# Binding a DUF3558 protein, side chain by side chain

The starting design is a 72-residue minibinder that lays the edge of a β-strand against a loop of its target, a DUF3558 domain-containing protein from Actinomycetota.

Target: MKSLKITALLATLTLLAGCSSSSSESAQSIVMTSPTACEIQSLVDAFDAAVPGSQYVPTAWQPSEGTDLYDAINSGGIACSYGIQVAEVGGTVLFGNLDLAQWEKKKAQWLQAGQIAVDLPGIDESDAVMLKEGSTGADEMHIWGVNLFIHGVWIQVNASFLQNLDEALPIIEAAISALAQ

Starting binder: NEIEVIYKSERLLITKDGDKTKVFQRRGDEWVEIGWWKEPTEDFTAEYKNGVLTITDEDGNKEEIPVFIPYQ

In binder strand 4, Ile34 and Trp36 form backbone hydrogen bonds with target Ser64 and Gln62. The binder's C-terminal tail stretches across the target's sheet, with Phe68 resting on a patch that includes Ser81, Gly83 and Gly90. All structures here are computed, and changes in binding reflect how a prediction rates each variant's interface, with nothing measured.

## Strand 4 and the tail

The first step, G35M+W36Y+P70N, gives a better predicted binder. Met35 keeps glycine's backbone hydrogen bond to target Ser64 and adds packing against Trp61, Gln62 and Leu69, plausibly filling space that glycine leaves empty. Tyr36 retains the backbone pairing. Asn70 trades proline's packing on target Gly90 and Gly91 for light contact around Asn158. The pose also shifts, so credit cannot be assigned. This variant becomes the current lead.

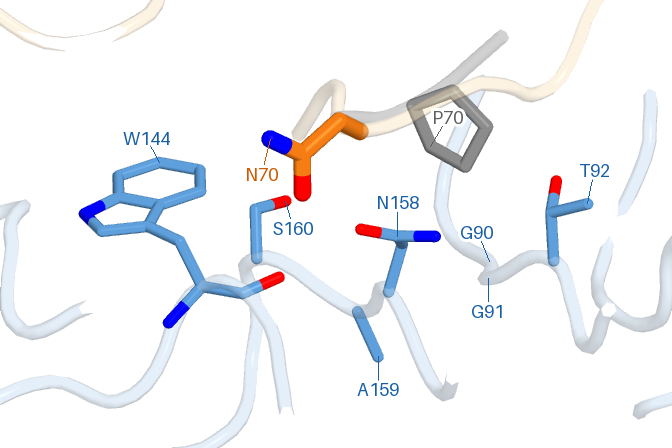
P70N near target Gly90, Gly91 and Asn158, with the old side chain gray, the new one orange and target residues blue. Dashes in these pictures mark polar contacts in a single prediction; the discussion ignores those that don't recur across predictions.

## The flanking strands and loops

R26Q+Y48H makes a much poorer predicted binder, with no reliable placement on the target. In the current lead, Arg26 has no consistent contact and Tyr48 only grazes target Glu88, so contacts do not explain the loss.

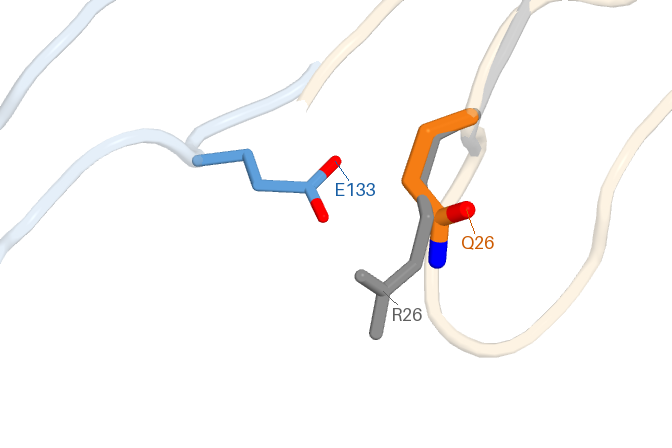
R26Q, overlaid on the earlier pose, with target Glu133.

With R11N+R27L+I69F, the design is a poorer predicted binder. Arg11 packs against target Trp144, which the shorter Asn11 only brushes. Leu27 settles against target Leu131, and Phe69 meets Trp61 as isoleucine does. Losing arginine's reach and charge may be the cost, though it is not tested alone.

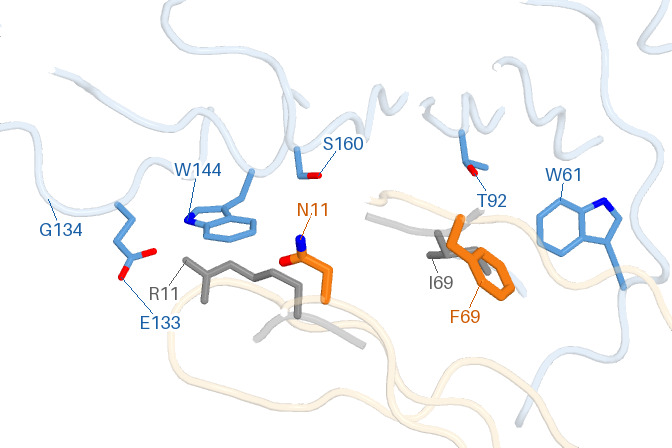
I69F and R11N with target Trp61, Glu133 and Trp144.

## The tail and its neighbors

Next, R11K+F68V yields a far poorer predicted binder whose position is uncertain. The current lead's Phe68 covers target Val57, Ser81, Gly83 and their neighbors. Small target residues leave room for a ring to lie flat, and valine probably cannot cover that surface. Lys11 also removes the flat guanidinium group of the arginine beside target Trp144.

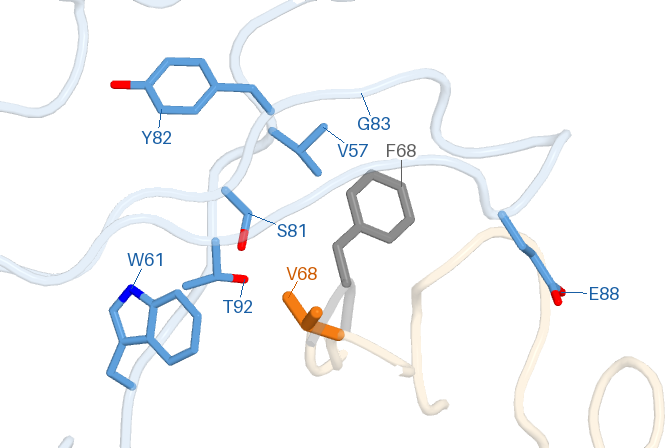
F68V, overlaid on the earlier pose, with target Val57, Ser81 and Gly83.

Reverting with M35G+N70P produces a much poorer predicted binder. Gly35 keeps its backbone bond but loses the packing on target Trp61, Gln62 and Leu69, while Pro70 only skims Thr92 and Asn158. Since Tyr36 remains, this suggests that Met35, Asn70 or both support the current lead.

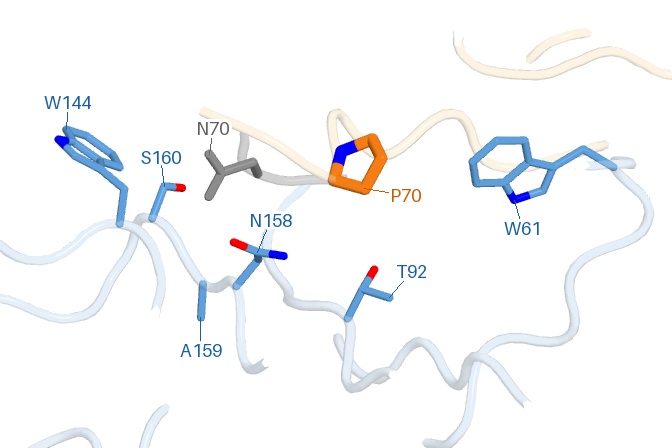
N70P with target Thr92, Trp144 and Asn158.

## The turn beside target Glu88

Y48L+G51P is a far poorer predicted binder and finds no dependable pose. In the current lead, Tyr48 lightly touches target Glu88, and the Gly51 backbone hydrogen-bonds to it. Proline has no backbone NH and restricts the chain, so it may disrupt this turn.

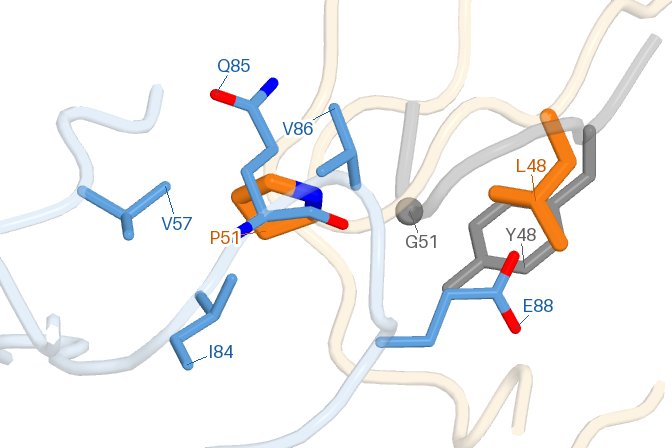
G51P and Y48L, overlaid on the earlier pose, with target Gln85, Val86 and Glu88.

A much poorer predicted binder also comes from K49Y+G51E+I65M, again without a settled pose. Lys49 has no lasting target contact to lose, and Ile65 just reaches target Ala60. Glu51 would put a negative charge near target Glu88. Both replacements of Gly51 fit a turn that needs glycine's flexibility, but neither isolates it.

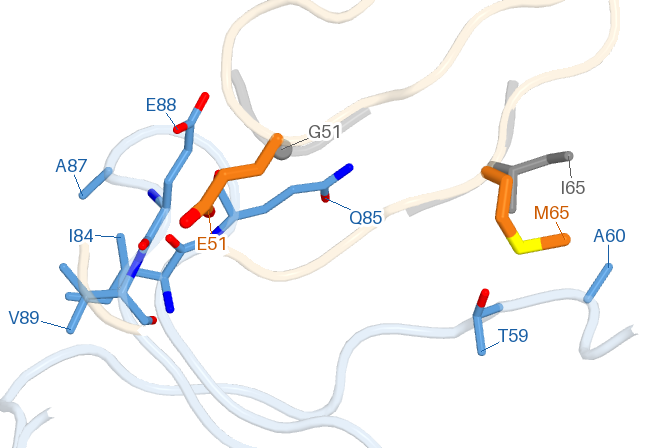
G51E and I65M, overlaid on the earlier pose, with target Ala60, Gln85 and Glu88.

## Along the target's Ala60–Ser64 loop

G28E+E33K leaves a far poorer predicted binder with no trustworthy pose. The current lead's Glu33 packs against target Ser64 and hydrogen-bonds to it, and lysine cannot accept a bond as a carboxylate does. Gly28 sits at the fringe of target Glu133, which might repel a new glutamate.

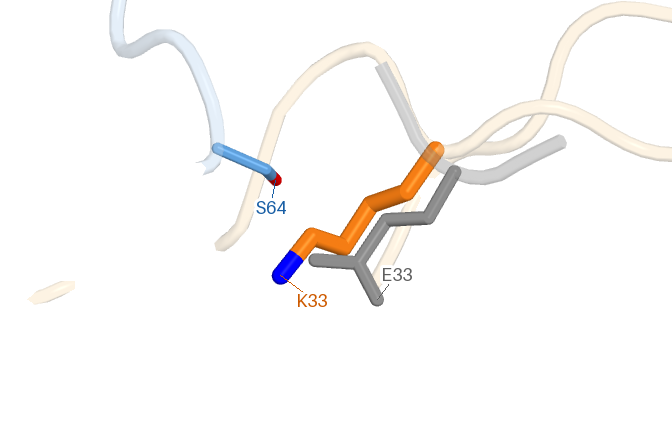
E33K, overlaid on the earlier pose, with target Ser64.

The step E33G+Y36F+K49S makes a much poorer predicted binder, and its docking is unresolved. Gly33 removes the side chain that engages target Ser64. Phe36 drops only a hydroxyl from the tyrosine packed against that serine, and Lys49 makes no regular contact. Position 33 is a reasonable suspect.

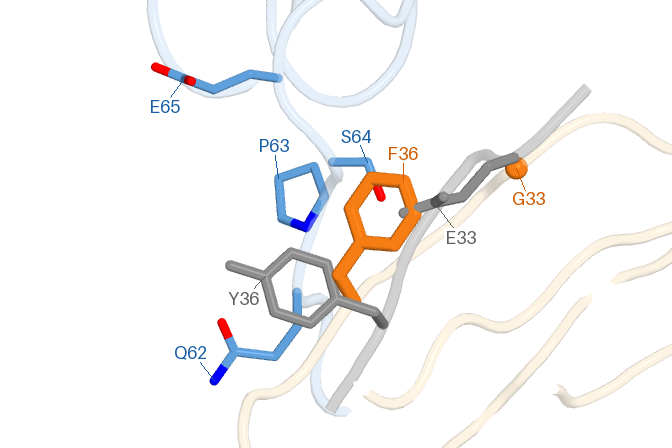
Y36F and E33G, overlaid on the earlier pose, with target Gln62, Pro63 and Ser64.

W37H+N50H gives a much better predicted binder. Trp37 packs on target Gln62 and hydrogen-bonds to the Ala60 backbone, whereas His37 lies against Ala60 and Trp61. His50, like asparagine, only brushes target Gln85, Val86 and Glu88. Binder Val23 gains packing on target Trp61 and Tyr36 on Gln62, although Ile69 loses Trp61 and Pro66 loses Pro58. The smaller ring at 37 may let the strand seat more snugly, but His50 could contribute too. Both mutations carry forward into the current lead.

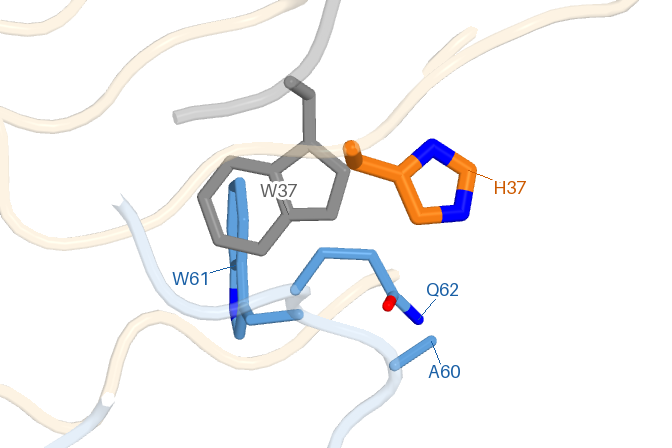
W37H with target Ala60, Trp61 and Gln62.

Y36E+H37I+H50D turns this into a far poorer predicted binder, lacking a credible pose. It removes the rings that rest on target Gln62 and Pro63 (Tyr36) and on Ala60 and Trp61 (His37). Asp50 would also bring negative charge near target Glu88. Any of these could matter.

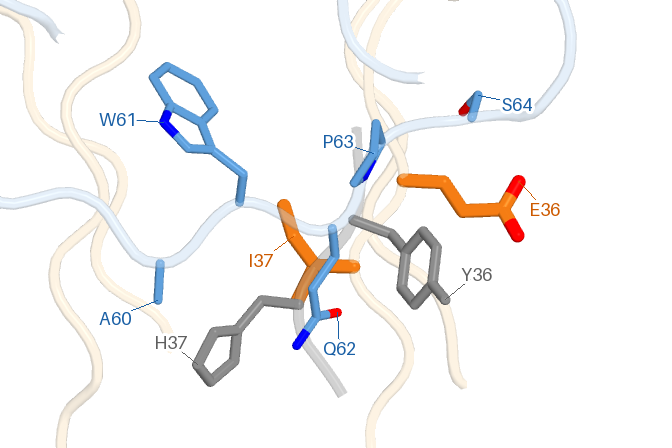
Y36E and H37I with target Ala60, Trp61, Gln62 and Pro63.

With S9R+I34N, the result is a much poorer predicted binder that cannot be placed with confidence. Ser9 has no stable target contact, and Ile34 bonds to target Ser64 through its backbone. Asparagine could make the same bonds but favors strands less, which may loosen this edge.

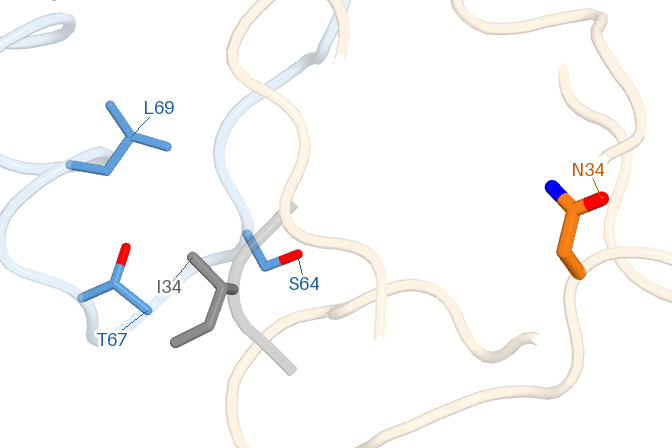
I34N, overlaid on the earlier pose, with target Ser64, Thr67 and Leu69.

M35I+H37I is a far poorer predicted binder, with its orientation in doubt. Met35 and His37 both pack on target Trp61 in the current lead. Isoleucine branches next to the backbone and may fit that indole less well than a flexible chain or a flat ring.

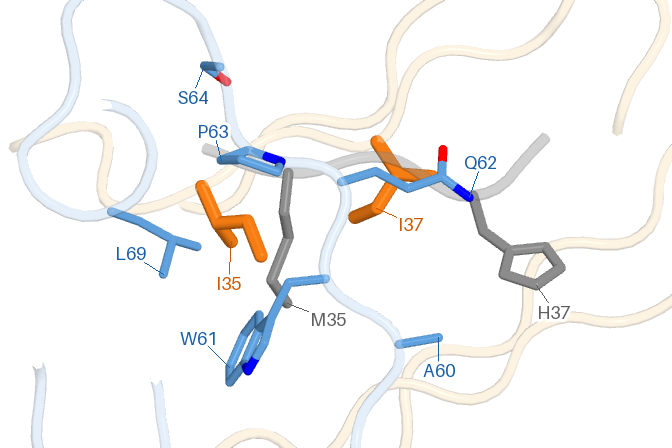
M35I and H37I with target Ala60, Trp61 and Gln62.

The mutations I34L+M35I give a much poorer predicted binder with no clear pose. Both keep hydrophobic side chains where the current lead meets target Ser64 and Trp61, so shape may matter. Leucine, like asparagine, lacks Ile34's strand-favoring β-branch, and Ile35 lacks methionine's reach.

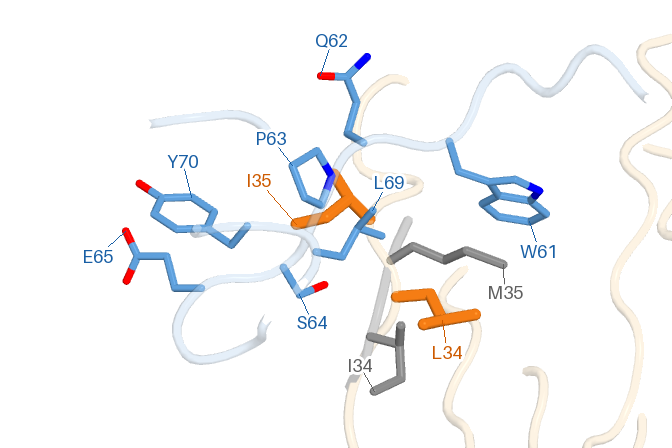
I34L and M35I, overlaid on the earlier pose, with target Trp61, Ser64 and Leu69.

E33P+H37I results in a far poorer predicted binder, without a convincing placement. Proline gives up Glu33's hydrogen bond to target Ser64 and may distort the strand, while Ile37 removes the ring beside target Ala60 and Trp61.

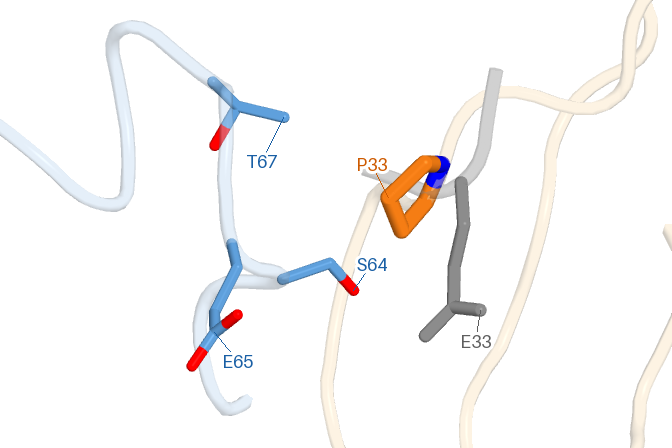
E33P, overlaid on the earlier pose, with target Ser64, Glu65 and Thr67.

## The whole interface

The best design is the start plus G35M+W36Y+W37H+N50H+P70N, a much better predicted binder with a confidently modelled interface.

Final binder: NEIEVIYKSERLLITKDGDKTKVFQRRGDEWVEIMYHKEPTEDFTAEYKHGVLTITDEDGNKEEIPVFINYQ

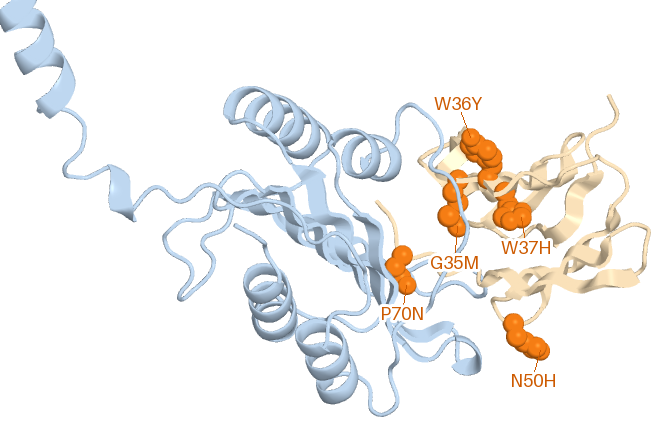
The final complex, with the target pale blue, the binder pale orange and side chains that differ from the start as orange spheres.

The predictions favor a binder strand paired with target Gln62 and Ser64, carrying a hydrogen-bond acceptor at 33, a β-branched residue at 34, flexible methionine at 35 and rings at 36 and 37. Target Trp61 is a hub, contacted by binder Val23, Met35, His37, Leu53, Ile65 and Val67.

In the tail, they favor aromatic Phe68 over target Gly83 and Gly90, Tyr71 against Leu69 and Leu94, and polar amides: Asn70 bonds to the target's Gly90 and Ser160 backbone, and Gln72 to Gln115, Asn147 and Asn158. Elsewhere, binder Arg11 forms a salt bridge with target Glu133, and Gly51 bonds to Glu88.

Because mutations come in groups, the warnings are inferences. The predictions argue against proline at 33 or 51, isoleucine at 35 or 37, a small side chain at 68, and new acidic residues near target Glu88 or Glu133.